Designing a binder for a BlaI/MecI/CopY family regulator, one trial at a time

The target is a transcriptional regulator of the BlaI/MecI/CopY family, from an Oscillospiraceae bacterium. Members of this family are DNA-binding proteins, best known for controlling antibiotic-resistance genes.

Target sequence: MKEISLGSLEENFAHIIWNAKEITSSELIRVCEKEFNWKRTTTYTVLKRLCNKGLFKSEGGIVSVVMTEEEYKANQSQHFIKTSFGDSLPAFFCAFTKGRKLSKEEVNYLADLVDEYKEKK

The site is mostly helical. Its middle is greasy and rich in aromatics: F80, L89, P90, F92, F93, F96 and L110. Charged and polar residues surround it, including E70, K73, R100, E105, E106, Y109 and K118.

The binder is a 66-residue miniprotein with an N-terminal loop (holding Y4 and I7), a long helix 1 and a shorter helix 2.

Starting binder sequence: MSSYPGISRRSRRLIEIALHVTVRYGDRLEAELEREYRQAKSGEEAEEIANAYLIHKALLRKLNAQ

Here is the predicted structure of the unmutated complex.
Amino acid sequence: MKEISLGSLEENFAHIIWNAKEITSSELIRVCEKEFNWKRTTTYTVLKRLCNKGLFKSEGGIVSVVMTEEEYKANQSQHFIKTSFGDSLPAFFCAFTKGRKLSKEEVNYLADLVDEYKEKK
Amino acid sequence: MSSYPGISRRSRRLIEIALHVTVRYGDRLEAELEREYRQAKSGEEAEEIANAYLIHKALLRKLNAQ
Repeated sequence: MKEISLGSLEENFAHIIWNAKEITSSELIRVCEKEFNWKRTTTYTVLKRLCNKGLFKSEGGIVSVVMTEEEYKANQSQHFIKTSFGDSLPAFFCAFTKGRKLSKEEVNYLADLVDEYKEKK
Repeated sequence: MSSYPGISRRSRRLIEIALHVTVRYGDRLEAELEREYRQAKSGEEAEEIANAYLIHKALLRKLNAQ
């Protein structure tokens, strides 16, 4: 199991590539300049870092996905459970519920996430 | 663009993790929760595990619905 840790800016950047599935370096630079006000060098530095972490690869000016967004989220979840709950799925799930009902907003949020997950499959 | 201002960032993250765990480990998590329930050391612990089990089953049902 690979452990992957990304900061908020790196996650925002990664979402551009995951949504595109495949994107040229030139277009990636243009998008990051527009969305984040990043310089070309910043975009290349962050891209290289994420490629080294195993998320993406860059070949011949084309950036493609190595680890899908779902695989990344699974990795984050496993890492969180490993470090905070001693790798115990039951301990996490019991703490998550804490003997309480989810609020109406939390139920609606979960329902939206389920719908989004089903649509992406 | 989800707008859920009544939910903290921590709660949203925990809900996301619960979904991904259920998707990836659904049947295994169910079995592990059943085992923990049988091994509970107090009525309070058993009740917490039972509640978690019911929520997990409800989530699995929604994920499998057509």

All structures and outcomes here are computed, and no change in binding has been measured. Each trial is compared with the parent sequence, meaning the best design so far.

1. Q: The first trial combines S11N and A18Y on helix 1 with E48T and N51I on helix 2. How does the binder respond?
A: Predicted binding is reduced, and the parent sequence stays as it was. In the parent, A18 sits against the target's F92, F93 and F96, while the other three residues make only marginal contact. The variant has no reliably predicted docked position, so its new contacts cannot be read. Tyrosine is far bulkier than alanine and may not fit against those phenylalanines, but four substitutions came together and none can be singled out.

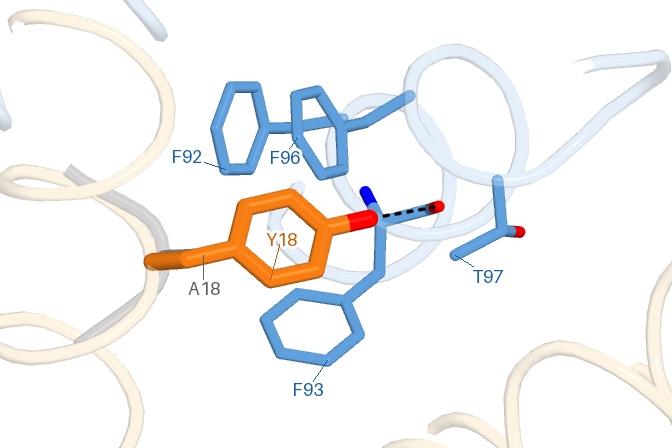
Close-up of A18Y near target residues F92, F93, F96 and T97, with the old side chain gray, the new one orange and the target's residues blue. Throughout, dashed lines are the polar contacts of just the one model drawn; a bond that most other predictions lack is treated as absent in the text.

2. Q: Two helix 1 residues change together, E16V and A18R. What happens to the complex?
A: The pair is predicted to destabilize it, so the parent sequence is kept. E16 hydrogen-bonds to the target's Y109 and also touches L113; A18 again lies on F92, F93 and F96. The variant's placement on the target is uncertain. A likely reason is that arginine brings both bulk and charge to a greasy aromatic surface, though losing the polar E16 could matter as much.

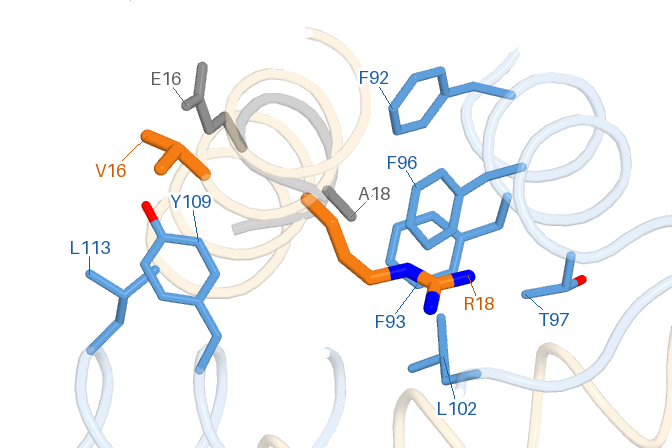
Close-up of A18R and E16V, with target residues including F92, F93, F96, Y109 and L113.

3. Q: This trial joins Y4K in the N-terminal loop, I15Y and Y25V on helix 1, and A65E near the C-terminus. Is it a stronger binder in silico?
A: No, it is expected to be a weaker one, and the parent sequence does not change. Y4 touches the target's E105, N108 and Y109 and hydrogen-bonds to D112 and to the backbone of N108. I15 packs against F96, E106, Y109 and L110, Y25 hydrogen-bonds to Q78, and A65 bonds to K118 through its own backbone. No dependable pose replaces these contacts. Lysine at 4 gives up an aromatic ring, which may contribute, but the four effects cannot be separated.

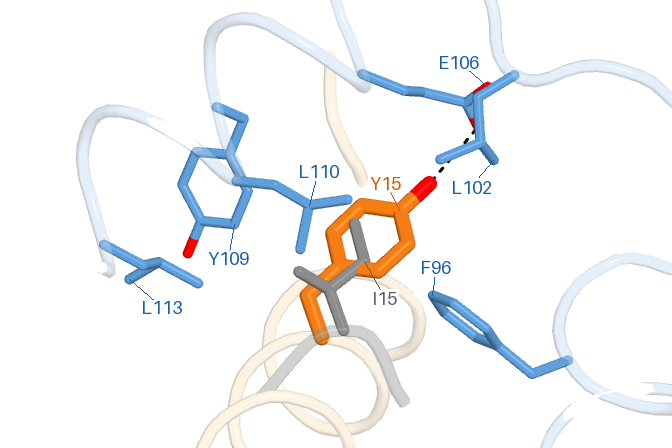
Close-up of I15Y, with target residues including F96, E106, Y109 and L110.

4. Q: A single substitution, I55F, falls in the middle of helix 2. What does it do?
A: It is predicted to stabilize the complex by a large margin, and F55 joins the parent sequence. I55 touches only the target's T97. F55 keeps that contact and adds F93, F96, L102 and L110. Because nothing else changed, the gain belongs to this substitution. The larger aromatic side chain probably covers more of the greasy surface.

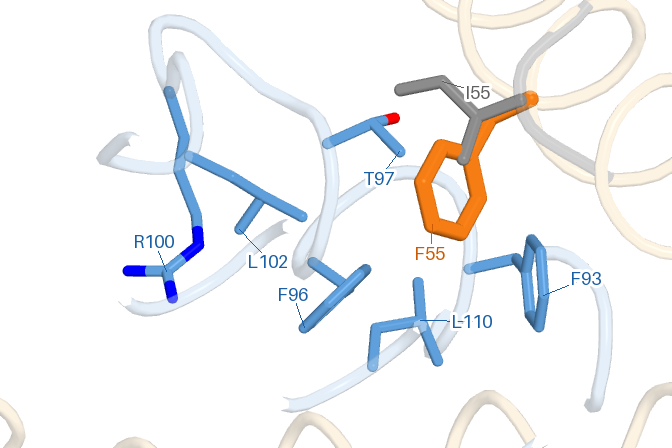
Close-up of I55F, with target residues including F93, F96, T97, L102 and L110.

5. Q: Now F55W is tried together with Y4H, Y25S and I49F. Does a still larger aromatic at 55 go with a better design?
A: The combination underperforms in silico, and F55 remains in the parent sequence. W55 keeps the target's T97 and L102 but loses F93, F96 and L110. S25 gives up the hydrogen bond to Q78 and nearly all contact with L89. H4 holds on to the contacts of Y4, and F49 adds P90 to the existing contact with C94. Tryptophan may simply be too large to settle where phenylalanine does, though the other changes share the result.

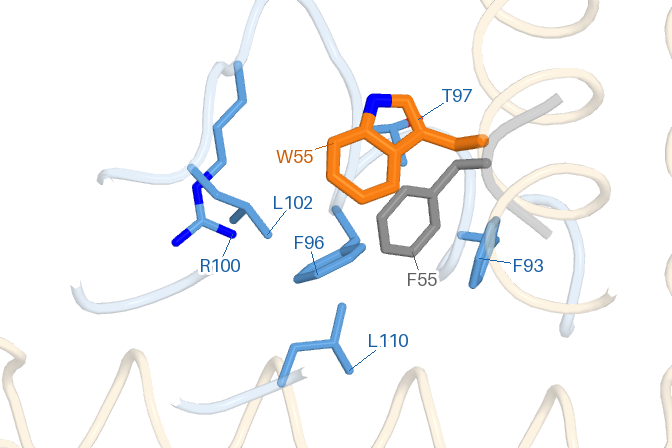
Close-up of F55W, with target residues including F93, F96, T97, L102 and L110.

6. Q: Three helix 1 substitutions, A18E, R24M and E32V, are combined with K62R on helix 2. What is the effect?
A: This set is predicted to be strongly deleterious, and the parent sequence is retained. A18 rests on the target's F92, F93 and F96, E32 lies against P90, and R24 has little contact. K62 hydrogen-bonds to K118 through its backbone. The prediction finds no trustworthy position for the variant. Setting a negative charge against three phenylalanines is a plausible problem, but the trial does not isolate it.

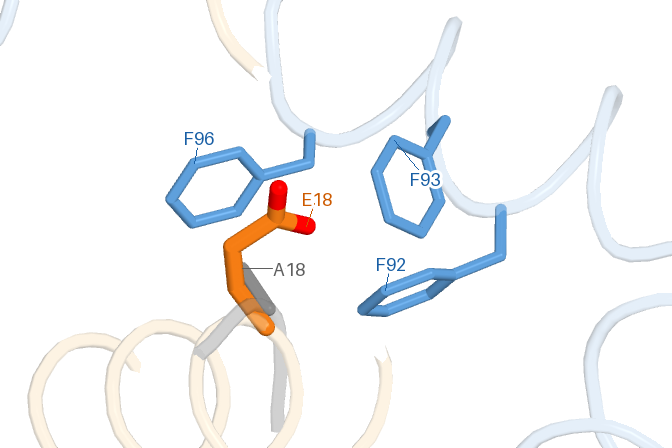
Close-up of A18E near target residues F92, F93 and F96.

7. Q: I7A in the loop is joined by R13Y, L14F and L33D on helix 1. Does the design hold up?
A: Predicted binding is reduced sharply, so nothing is carried forward. In the parent, I7 covers the target's E105, E106 and Y109, L14 packs on F80 and F96, and L33 sits on P90; R13 only grazes Q76. The variant has no well-defined placement. Aspartate at 33 swaps a greasy side chain for a charged one beside a proline, which may hurt, but any of the four could be responsible.

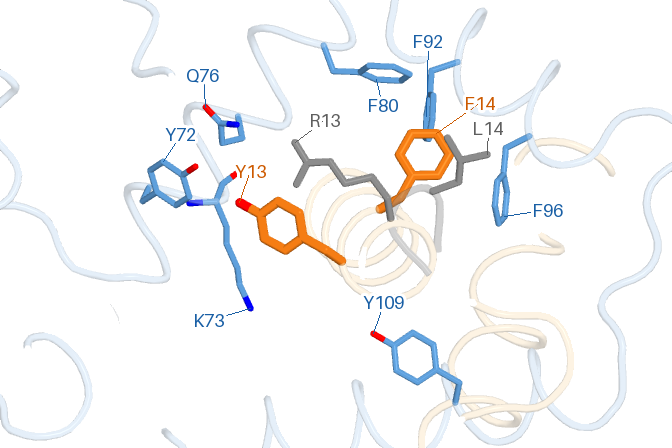
Close-up of L14F and R13Y, with the variant laid onto the earlier design's pose, near target residues including Q76, F80 and F96.

8. Q: R24K and E32N, both on helix 1, are milder exchanges. Are they neutral?
A: They are not; the pair is predicted to be deleterious, and the parent sequence stands. Yet the contacts hardly move. K24 is still at the edge of the target's Q78, as R24 was, and N32 still packs on P90. Elsewhere, the binder's V21 loses its contact with F93. These small differences do not clearly explain the result.

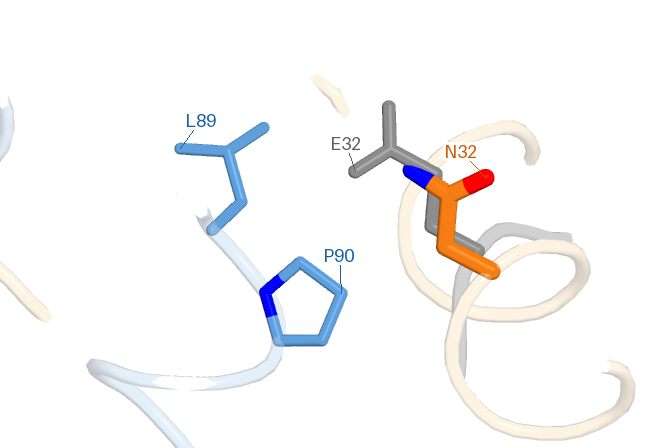
Close-up of E32N near target residues L89 and P90.

9. Q: F55L is made alone on helix 2. Can a smaller greasy side chain replace the phenylalanine?
A: Not without cost: the variant is expected to be a weaker binder, and F55 stays. L55 still touches the target's F93, F96 and T97 but loses L102 and L110. As a lone substitution, this ties the drop to position 55. Leucine is greasy but smaller and not aromatic, so it probably covers less of the surface.

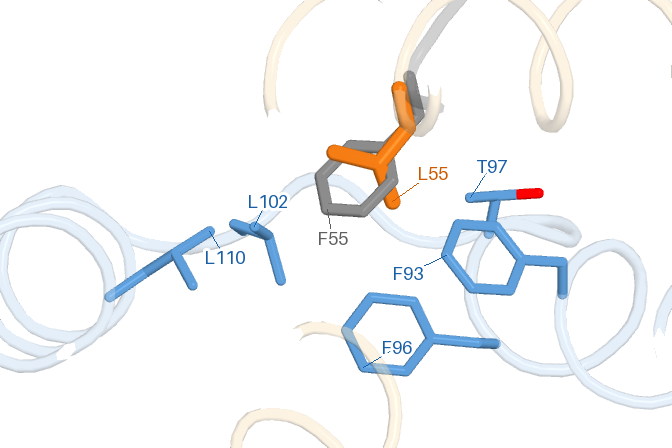
Close-up of F55L near target residues F93, F96, T97, L102 and L110.

10. Q: H20Y on helix 1 is paired with L63W on helix 2. Do two larger aromatics help?
A: Predicted binding is essentially unchanged, and the parent sequence is not replaced. Y20 keeps the target's A74 and S77 and gains contact and a hydrogen bond with Q78. W63 trades V114 for K118 and K121 while keeping Y117. Binder residues S11 and V23 lose contacts with E106 and Y117, so gains and losses may roughly cancel.

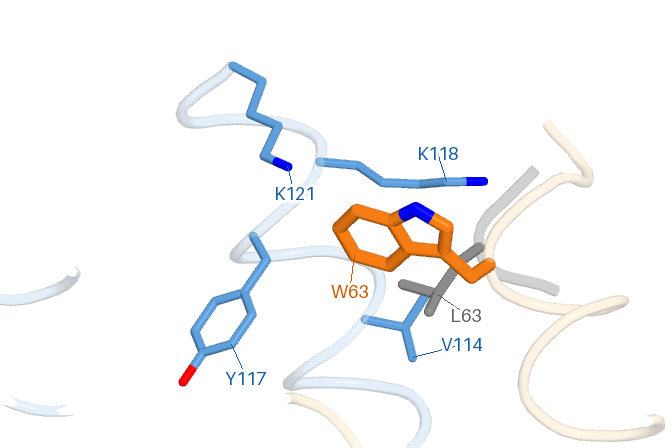
Close-up of L63W near target residues V114, Y117, K118 and K121.

11. Q: S11R on helix 1 comes with K62A on helix 2. How does this pair score?
A: It outperforms the parent sequence in silico, and both substitutions are carried forward. S11 has a hydrogen bond to the target's E106. R11 forms a salt bridge with E106 and hydrogen-bonds to the backbone of R100, although it also lies near that residue's like charge. A62 keeps the bond to K118, which comes from the binder's backbone. Opposite charges at 11 and E106 are a reasonable explanation, but the pair was not split.

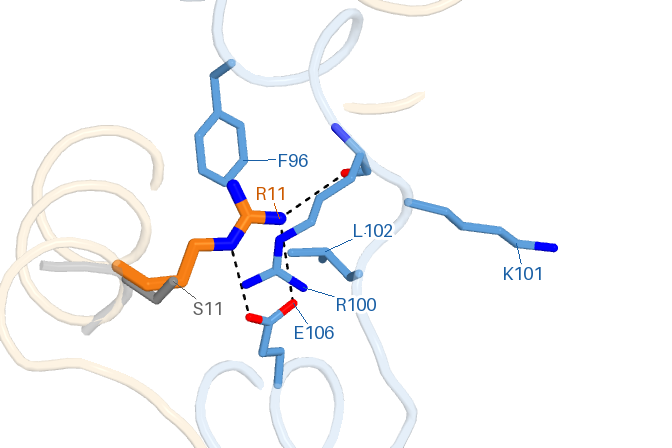
Close-up of S11R, with target residues including R100, L102 and E106.

12. Q: I15D places an acid in the middle of helix 1's contact face. What does this single substitution do?
A: It is predicted to be about neutral, so I15 is kept. I15 packs on the target's F96, L102, E106, Y109 and L110. D15 keeps only F96 and Y109, but adds a hydrogen bond to Y109 and a salt bridge with R100. The binder's Y4, G6 and I7 all lose contacts with E105. The new polar bonds probably offset the lost greasy contact.

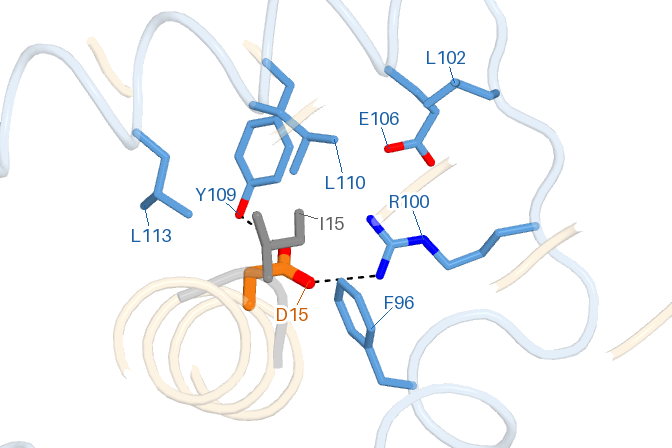
Close-up of I15D, with target residues including F96, R100, L102, E106 and Y109.

13. Q: A52S is a small change on helix 2. Does an added hydroxyl matter?
A: Predicted binding barely shifts, and A52 remains in the parent sequence. Both residues pack on the target's F93 and C94. S52 also contacts T97 and hydrogen-bonds to it, while the binder's I49 loses C94. One extra polar bond seems to bring no clear net benefit here.

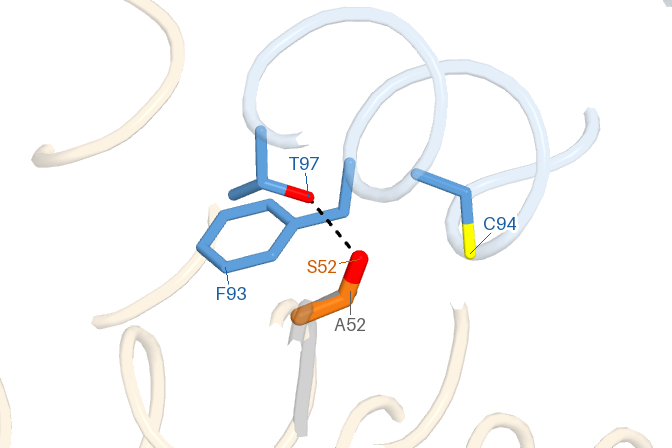
Close-up of A52S near target residues F93, C94 and T97.

14. Q: R12I, R13F and A18I on helix 1 are combined with F55M on helix 2. Where does the design land?
A: It lands level with the parent sequence in predicted binding, and none of the four is adopted. I12 keeps the target's Y109, and I18 keeps F92, F93 and F96. F13 gains firm contact with Q76 and F80, where R13 only brushed Q76. M55 loses L102 and L110. The gain at 13 may balance the loss at 55, but this is an inference from a mixed set.

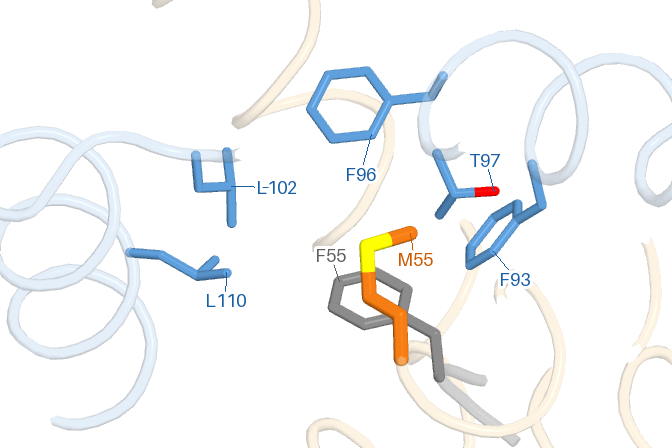
Close-up of F55M near target residues F93, F96, T97, L102 and L110.

15. Q: Four helix 1 substitutions arrive together: R13F, I17V, A18N and H20Y. What is the outcome?
A: The set is predicted to be beneficial, and all four enter the parent sequence. F13 packs on the target's F80, replacing an arginine with little contact. V17 keeps S77, F80, I81 and F92, and N18 keeps F92, F93 and F96. Y20 packs on K73, which H20 hardly reached. Added aromatic contact at 13 and 20 may account for the gain, though no single change can claim it.

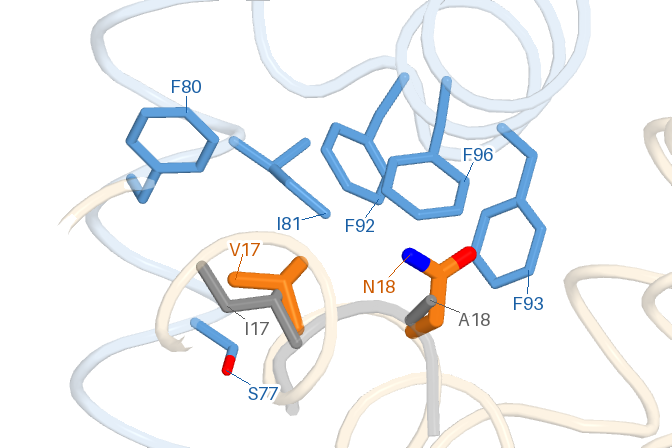
Close-up of I17V and A18N near target residues S77, F80, I81, F92, F93 and F96.

16. Q: Y25Q on helix 1 is tried alone. Can glutamine stand in for tyrosine?
A: It is expected to make a stronger binder, and Q25 joins the parent sequence. Y25 hydrogen-bonds to the target's Q78 and packs on L89; Q25 keeps only L89. Elsewhere, the binder's R24 gains a salt bridge with E70, E16 gains contacts with K73 and L113, and L29 loses P90. The gain belongs to Y25Q, but the contacts at 25 itself do not explain it.

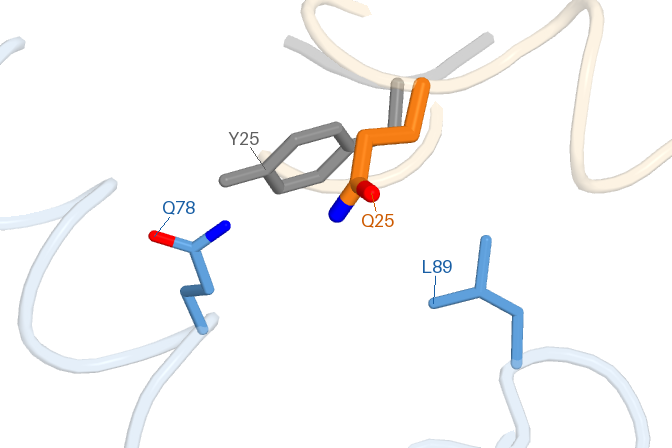
Close-up of Y25Q near target residues Q78 and L89.

17. Q: Y4V in the loop, R11K and F13Y on helix 1, and L63F on helix 2 are made together. Do these related side chains serve as well?
A: They are predicted to destabilize the complex severely, and the parent sequence is unchanged. Y4 contacts the target's E105, N108, Y109 and D112, R11 pairs with E106, F13 packs on Q76 and F80, and L63 lies on V114 and Y117. No firm docked arrangement emerges for the variant. Valine at 4 cannot form the side-chain hydrogen bonds of tyrosine, a possible factor among four.

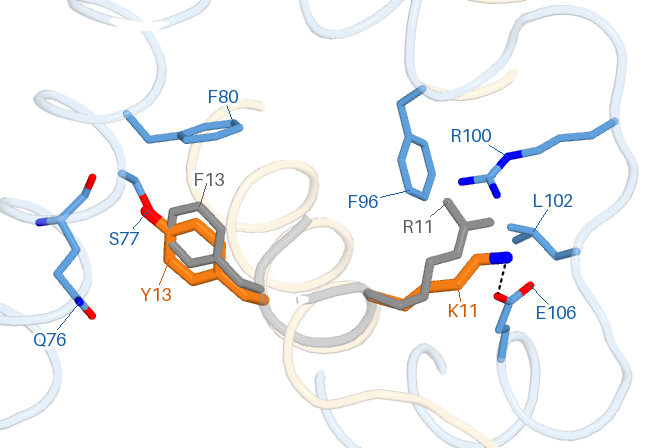
Close-up of R11K and F13Y, with target residues including Q76, F80, R100 and E106.

The overall best design is the parent sequence left after trial 16. It carries S11R, R13F, I17V, A18N, H20Y, Y25Q, I55F and K62A, and its predicted binding is far better than the starting design's.

Final binder sequence: MSSYPGISRRRRFLIEVNLYVTVRQGDRLEAELEREYRQAKSGEEAEEIANAYLFHKALLRALNAQ

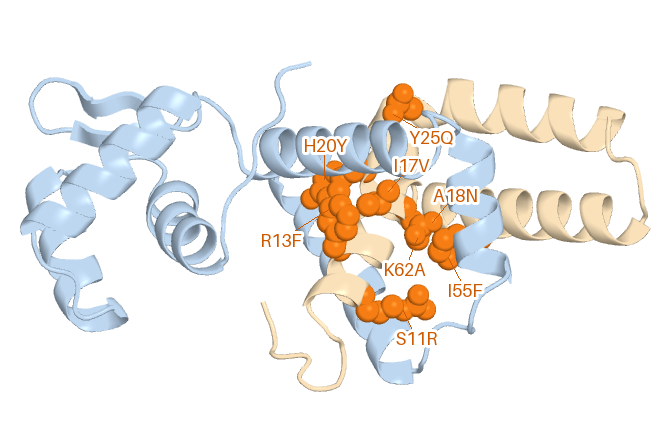
The whole final complex, with the target pale blue, the binder pale orange and the side chains that differ from the start shown as orange spheres.

What this target wants from a binder

The clearest lesson is at position 55, which faces the target's F93, F96, T97, L102 and L110. The predictions favor phenylalanine there: isoleucine and leucine each do worse in single-substitution comparisons. Tryptophan and methionine also lose contacts, but were tried only in mixed sets.

Along helix 1, greasy side chains at 14 and 17 cover F80 and its neighbors, and phenylalanine at 13 appears in one neutral and one improved set. Position 18 faces F92, F93 and F96. Alanine, isoleucine and asparagine keep those contacts, while the sets with tyrosine, arginine or glutamate all lose a reliable pose. Avoiding large or charged side chains there is sensible, though unproven.

Around the rim, charge is best matched to its partner. Arginine at 11 suits E106, and in the final model E16 pairs with K73 and R24 with E70. Position 15 accepts either isoleucine or an aspartate that pairs with R100. Tyrosine at 4 is worth keeping for its contacts with N108 and D112, since every set that replaces it is predicted to do worse. Glutamine is favored over tyrosine at 25, for reasons the contacts leave open.

Near K118, the binder's backbone makes the bonds at 62 and 65, so alanine is enough at both. More broadly, the predictions favor filling the aromatic surface with well-sized greasy side chains, keeping charges at the rim, and testing substitutions singly when the cause matters.